Q: What is the target, and what is the starting design?

A: The target is a gamma-butyrobetaine hydroxylase-like N-terminal domain-containing protein from Planctomycetia, and the binder is a nanobody, numbered sequentially along its chain. All structures and binding changes here are computed, and none is confirmed by measurement.

Target: MDAPKSIEASRDDRELRITWNDGHQSAYGFKYLREQCQCAQCVDEITGELLLDPDSVPTDIQINDAKLVGNYALKIIWSNGHDTGLYTWIRLRELCHSSTGQQPPTGTDD

Starting nanobody: QVQLQESGGGLVQAGGSLRLSCAASGNPLVLINAGWYRQAPGKEREFVAAINLFGSTNYADSVKGRFTISRDNAKNTVYLQMNSLKPEDTAVYYCASDDGEYWGQGTQVTVSS

Predicted starting complex, target first:
Amino acid sequence: MDAPKSIEASRDDRELRITWNDGHQSAYGFKYLREQCQCAQCVDEITGELLLDPDSVPTDIQINDAKLVGNYALKIIWSNGHDTGLYTWIRLRELCHSSTGQQPPTGTDD
Amino acid sequence: QVQLQESGGGLVQAGGSLRLSCAASGNPLVLINAGWYRQAPGKEREFVAAINLFGSTNYADSVKGRFTISRDNAKNTVYLQMNSLKPEDTAVYYCASDDGEYWGQGTQVTVSS
Repeated sequence: MDAPKSIEASRDDRELRITWNDGHQSAYGFKYLREQCQCAQCVDEITGELLLDPDSVPTDIQINDAKLVGNYALKIIWSNGHDTGLYTWIRLRELCHSSTGQQPPTGTDD
Repeated sequence: QVQLQESGGGLVQAGGSLRLSCAASGNPLVLINAGWYRQAPGKEREFVAAINLFGSTNYADSVKGRFTISRDNAKNTVYLQMNSLKPEDTAVYYCASDDGEYWGQGTQVTVSS
């Protein structure tokens, strides 16, 4: 999956925003995004078990910095010191669908 | 391949204004953390201004209040608005990604008294 067209963030709204190449726009709350981290500290690489305690993520968590990794992912450096989180473009697009609540399967719009 | 291209430099009288542009190609996100640097003849390159993912800005003391960095994500372009220019601002101005991986070729700014 290609890199998105743009990425923006708001500290006041605590929100990461992505504009994709197809024109779709995603928004991710910082706490939600932090809870969805799949690095080895957050998810067991062998079993897939969630290692992150969701209650340990502050409601007011911030992104300190974000960096591109190759052409396939975004690395996020969090205000609580967590900096091992890698979010692929595919993963971020999947999280957008999940964050909008129930998604009825349609199969009619391609 | 990623490239950064500065433009907007030139000759201007003291007290005048210029707007520099830095356009990126090859990767639409290379400027999410971006900066401007300058190097005068016989001097080391110095930091001028930076803008981060959040749009927060940072300036060298020598340019605060006179220079403004901004970004247009739709155009993959970062700007430096330079007002109240002084002869001491004469330099080659470089655009760079915040990780230091990519630099532009530079654009000359000359401020005459």

Q: How does the nanobody sit?

A: In CDR1, Leu29 rests against the target's Pro4, Ser6, Ile7, Leu68 and Trp89, while Asn33 hydrogen-bonds to Asp65 and the backbone of Ala66. In CDR2, Leu53 lies along the target strand from Ile7 to Ala9, and Phe54 covers Ala9, Ser10, Arg11, Phe30 and Ile63. In CDR3, Asp98 is near the target's Asp65.

Q: What does L53F do in the first round?

A: Computed binding goes down. The binder's new ring gives up the target's Glu8 and reaches Leu16 and Ala66. The added hydrophobic contact looks suitable and does not explain the loss.

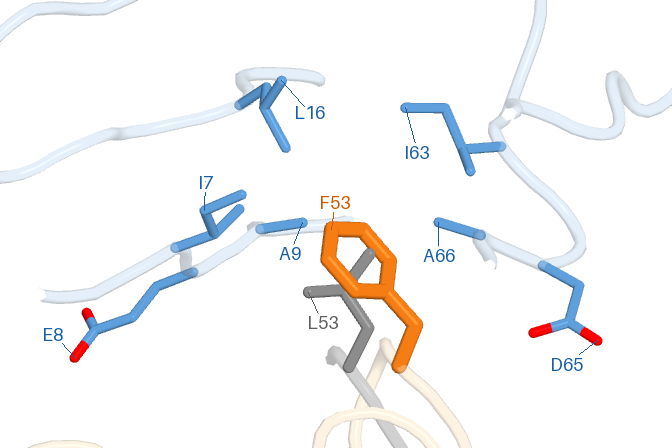
L53F near the target's Ile7, Ala9, Leu16 and Ala66, with the old side chain gray, the new one orange and target residues blue. Dashes in these pictures mark polar contacts in a single prediction; the text follows the consensus of the predictions, so the two can differ.

Q: What about L29F/L53S?

A: Predicted binding is much weaker, and no reliable pose emerges. Phenylalanine may crowd the site by the target's Trp89, and serine offers little hydrophobic surface to Ile7 and Ala9. Either could be responsible.

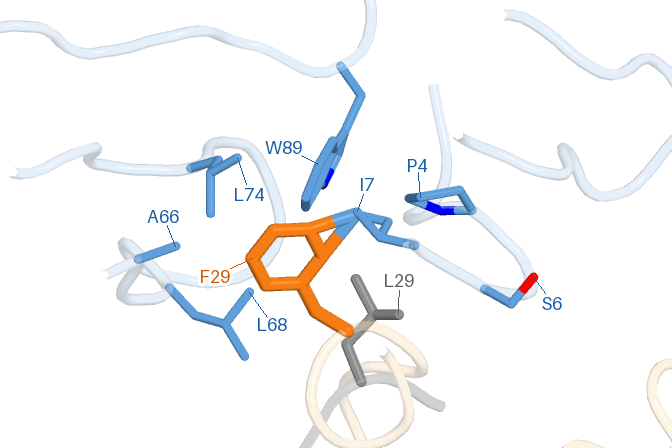
L29F among the target's Pro4, Ile7, Leu68 and Trp89.

Q: How does D98N fare?

A: Predicted affinity increases, making this the best design so far. The binder's aspartate sat near the like-charged Asp65, whereas asparagine touches the target's Lys67 and Leu68 and hydrogen-bonds to the Leu68 backbone. Relieving repulsion and gaining that bond probably both help. Meanwhile, the binder's Ile32 picks up Ala66, and Leu53 keeps only Ala9.

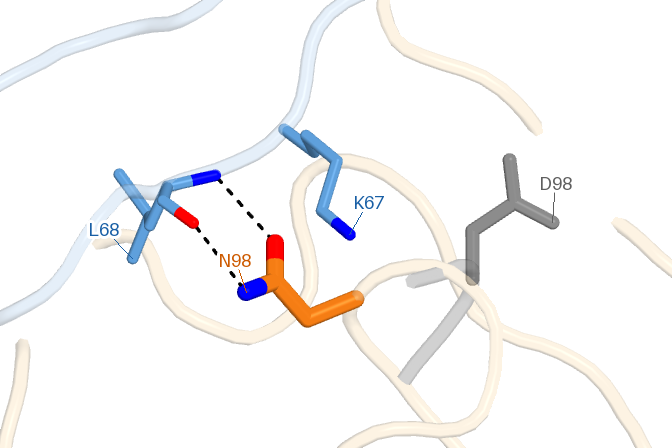
D98N by the target's Lys67 and Leu68, with the old binder laid onto the new pose.

Q: With Asn98 in place, what comes of L53I/N98H?

A: The pair comes out far behind in the prediction. Ile53 adds the target's Ile7 and Ala66, but His98 finds no lasting contact. Losing the bond to Leu68 is a plausible cause, though the mutations are not separated.

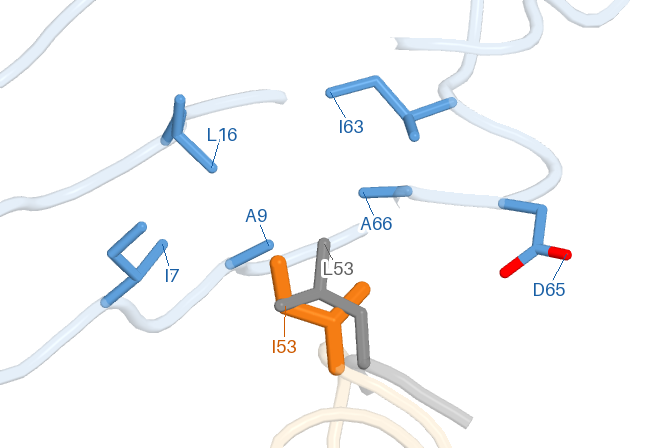
L53I near the target's Ile7, Ala9 and Ala66.

Q: And L53F on the Asn98 design?

A: It is again predicted to be harmful. The ring spreads from the target's Ala9 to Ile7, Glu8, Leu16 and Ala66. The binder's Asn33 trades its bond to the Ala66 backbone for one to Asp65, and Ile32 leaves Ala66, so the ring may be unsettling its neighbours.

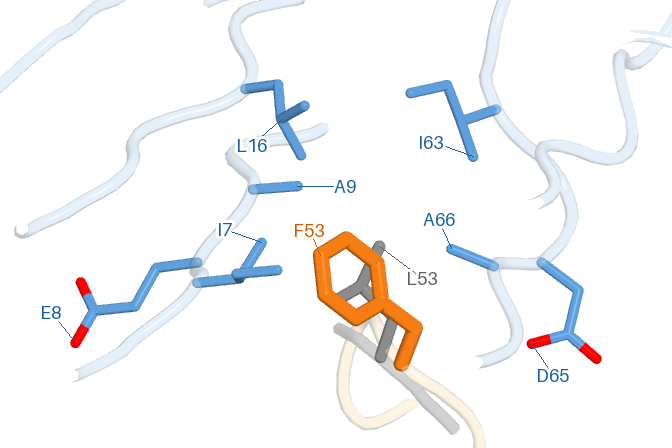
L53F beside the target's Ile7, Glu8, Ala9, Leu16 and Ala66.

Q: What happens with F54V?

A: Computed binding is about the same, so Phe54 stays. Valine loses the target's Phe30 but keeps Ala9, Arg11 and Ile63, and the binder's Asn52 gains a hydrogen bond to the Asn64 backbone. An aromatic ring seems dispensable here.

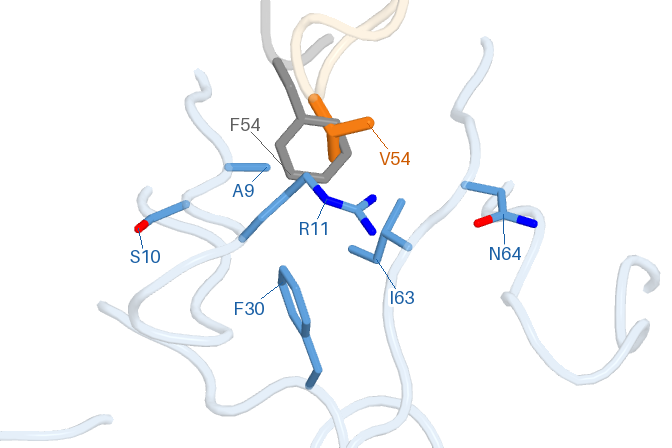
F54V near the target's Ala9, Arg11, Phe30 and Ile63.

Q: What is the result of I32S/N98D?

A: Predicted affinity decreases sharply, leaving no trustworthy pose. Serine removes the hydrophobic side chain that met the target's Ala66, and aspartate restores the charge that sat near Asp65. The D98N round suggests that the reversal accounts for at least part of this.

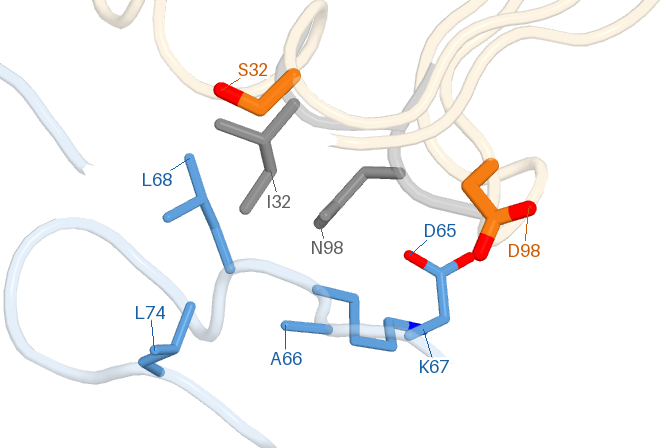
N98D and I32S near the target's Asp65, Ala66 and Leu68, with the variant laid onto the earlier pose.

Q: How about L29I/D99Y?

A: Predicted binding is stronger, and both mutations are carried forward. Ile29 keeps the leucine's partners and adds the target's Ala3. In CDR3, Asp99 only grazed Lys67, while Tyr99 lies against it and hydrogen-bonds to Asp65. The binder's Val30 and Ile32 now meet Leu68. Replacing another acid with a hydrogen-bond donor should suit this strand, but the credit cannot be divided.

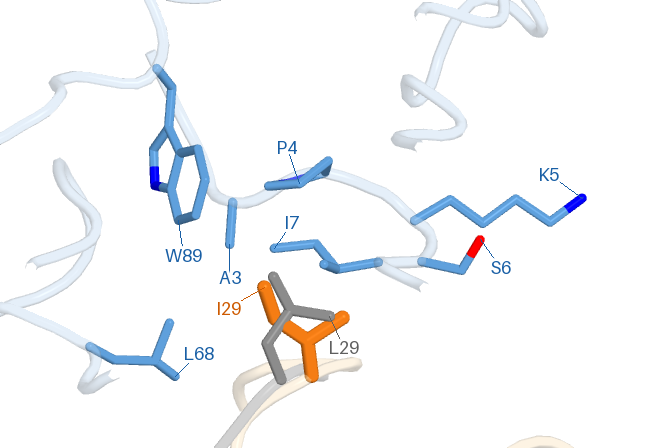
L29I among the target's Ala3, Pro4, Ile7, Leu68 and Trp89.

Q: What does L53P do to that design?

A: Computed binding goes down steeply, and the model cannot place the binder with confidence. Leu53 touched the target's Ala9. Proline has less reach, lacks a backbone NH and may distort CDR2.

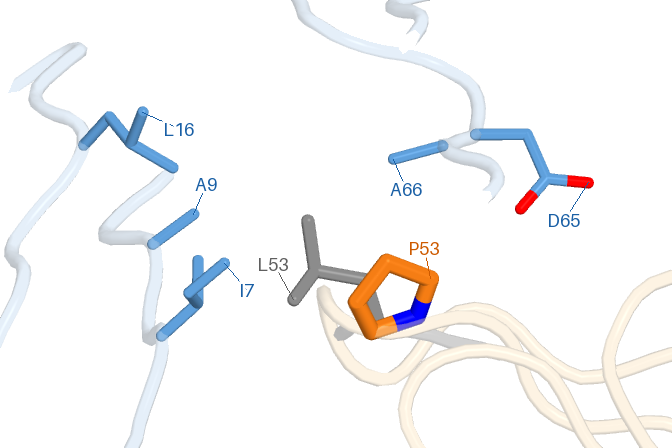
L53P near the target's Ile7, Ala9 and Asp65.

Q: And N98L/E101F?

A: Together they are predicted to be very harmful, with no dependable pose. A leucine side chain cannot hydrogen-bond to the target's Leu68 backbone as an amide can. The binder's Glu101 only brushed Leu68, and a ring there may add crowding, so the cause is uncertain.

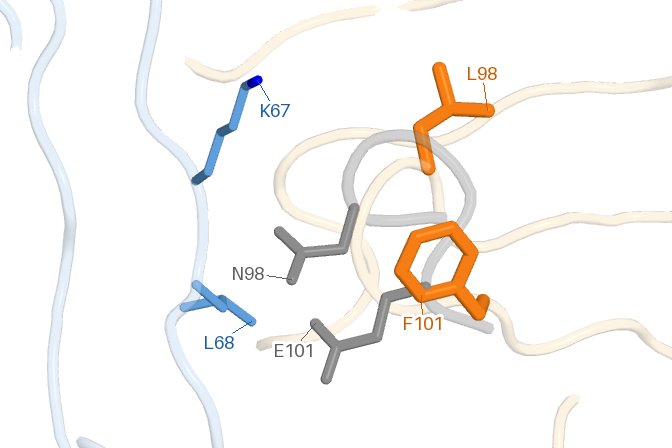
N98L and E101F by the target's Lys67 and Leu68.

Q: How does F54G turn out?

A: It falls far behind in the prediction and yields no convincing pose. Glycine strips away the side chain covering the target's Ala9, Phe30 and Ile63, and may loosen the loop. Since valine is tolerated, some hydrophobic bulk appears necessary.

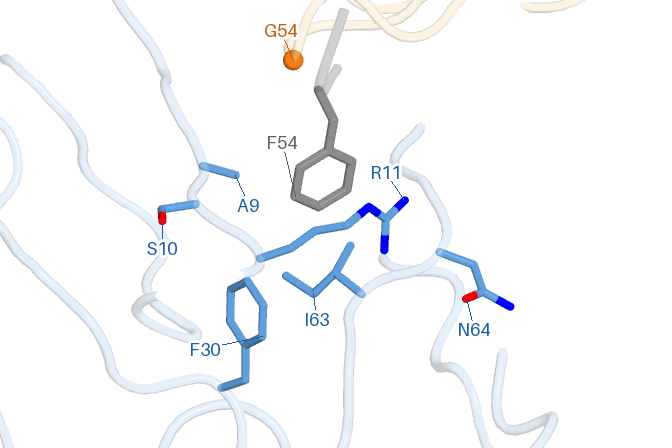
F54G near the target's Ala9, Phe30 and Ile63, with the variant laid onto the earlier pose.

Q: What about L53S/F54M?

A: Predicted affinity decreases greatly, and the pose becomes uncertain. Both CDR2 side chains that met the target's Ala9 change at once. Polar Ser53 features in an earlier large loss too, which makes it a suspect, but methionine is not tried alone.

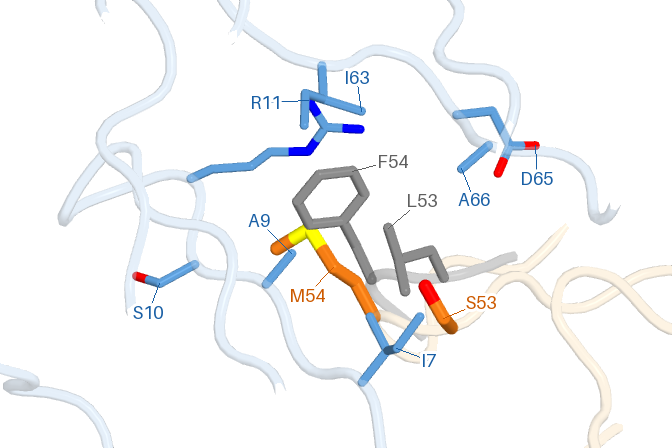
F54M and L53S near the target's Ile7, Ala9 and Ile63, with the variant laid onto the earlier pose.

Q: What follows from F54L?

A: Computed binding goes up, and Leu54 joins the best design so far. It releases the target's Ser10 and Phe30 while holding Ala9, Arg11 and Ile63. The binder's Asn52 bonds to the Asn64 backbone, and Leu53 regains Glu8. A smaller side chain may let CDR2 settle closer, although valine allows the same bond without an overall gain.

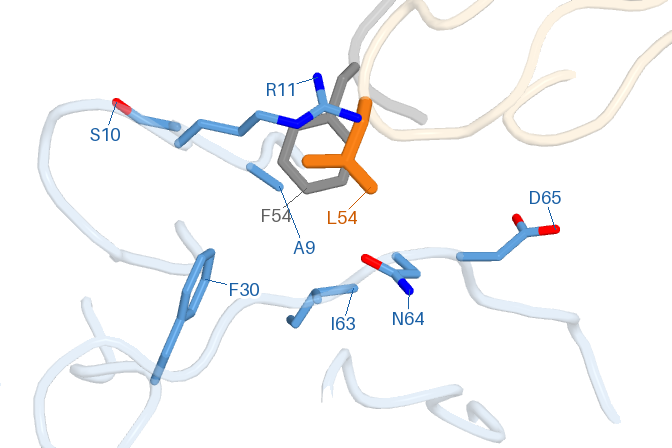
F54L beside the target's Ala9, Arg11, Ile63 and Asn64.

Q: From there, what does L53F/L54V do?

A: The pair comes out ahead in the prediction and is kept. Phe53 retains Ile7 to Ala9 on the target, adds Leu16, Ile63, Asp65 and Ala66, and makes a backbone hydrogen bond with Asp65. Val54 leaves Ala9 and Arg11 and sits against Ile63 and Asn64. L53F is unfavorable beside Phe54, so a small neighbour may give the ring room, though other parts of the binder have also changed since those rounds.

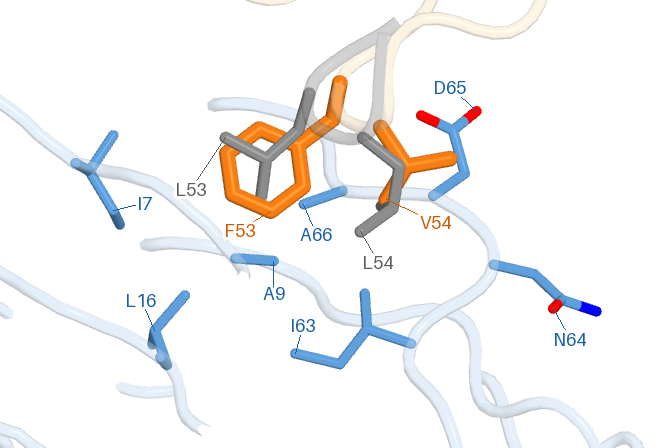
L53F and L54V with the target's Ile7, Leu16, Ile63, Asn64 and Asp65.

Q: How does I32L/N52G compare?

A: Predicted binding is weaker. Leu32 keeps the target's Leu68 and adds Ala66, but Gly52 loses the asparagine's bond to the Asn64 backbone and hardly reaches Asp65. That loss is the likelier cause, though it is not isolated.

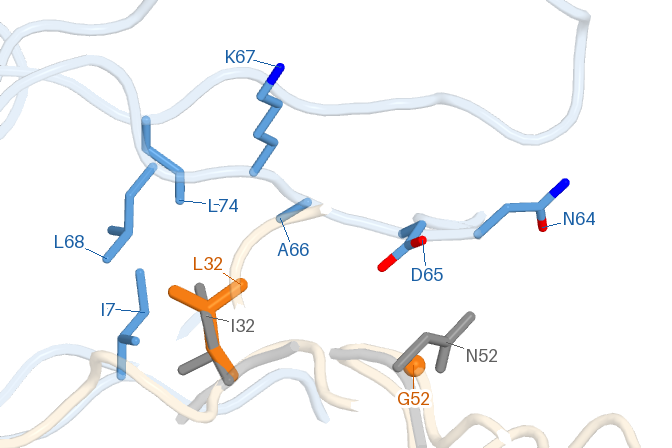
I32L and N52G near the target's Asn64, Asp65, Ala66 and Leu68.

Q: And N27G/I32V?

A: Computed binding goes down a long way. Val32 still meets the target's Leu68, and Gly27 gives up only faint contacts with Ala3, Leu68 and Asn71. These changes do not explain so large a drop, although glycine might make CDR1 more flexible.

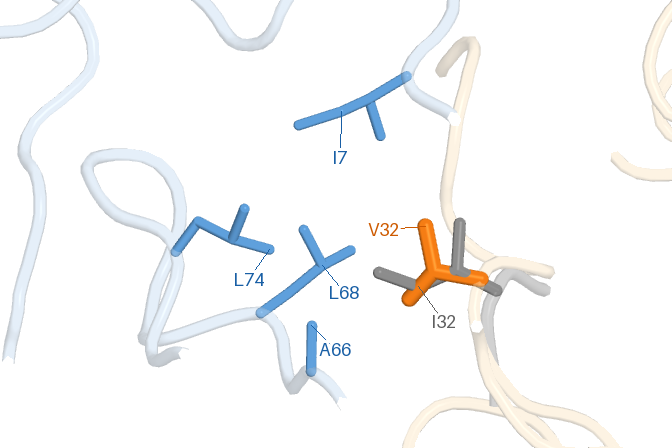
I32V near the target's Ile7, Ala66 and Leu68.

Q: What is the effect of N33T?

A: It is predicted to be harmless but brings no gain, so Asn33 stays. Threonine loses the bond to the target's Ala66 backbone and only skims Asp65 and Ala66, while the binder's Ile32 gains Ile7. The bond seems replaceable.

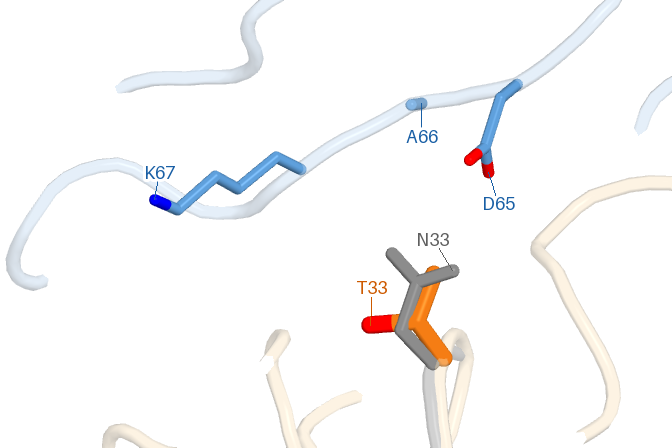
N33T beside the target's Asp65 and Ala66.

Q: Which design is best overall?

A: The one carrying L29I/L53F/F54V/D98N/D99Y. Its predicted binding is far stronger than the starting design's, and its interface is modelled with confidence.

Final nanobody: QVQLQESGGGLVQAGGSLRLSCAASGNPIVLINAGWYRQAPGKEREFVAAINFVGSTNYADSVKGRFTISRDNAKNTVYLQMNSLKPEDTAVYYCASNYGEYWGQGTQVTVSS

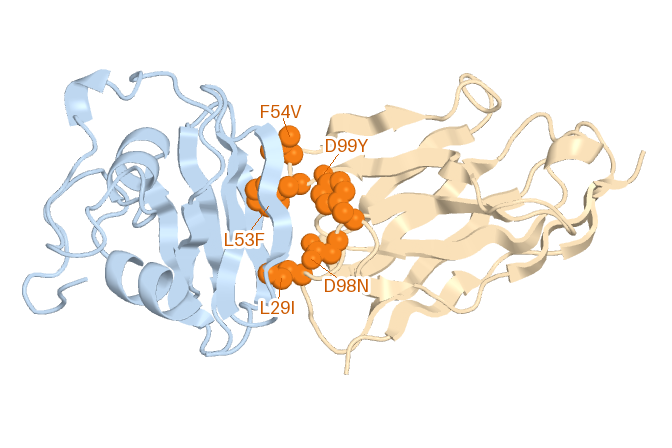
The final complex, with the target pale blue, the binder pale orange and side chains that differ from the start as orange spheres.

Q: What does this target want from a binder?

A: The predictions favor hydrophobic cover in two places. One is the patch around the target's Pro4, Ile7, Leu68 and Trp89, met by aliphatic Ile29, with Ile32 alongside on Leu68. The other lies around Ala9, Leu16 and Ile63, where the binder's Phe53 does well paired with a compact Val54.

Along the target's strand from Asn64 to Leu68, they favor neutral hydrogen-bonding side chains: Asn52 to the Asn64 backbone, Asn98 to the Leu68 backbone and Tyr99 to Asp65. Position 33 accepts asparagine or threonine.

In the binder, they disfavor an acid at 98, phenylalanine at both 53 and 54, proline at 53 and glycine at 54. Serine at 53 and the loss of Asn27 or Asn52 also look risky, though that evidence comes only from paired mutations.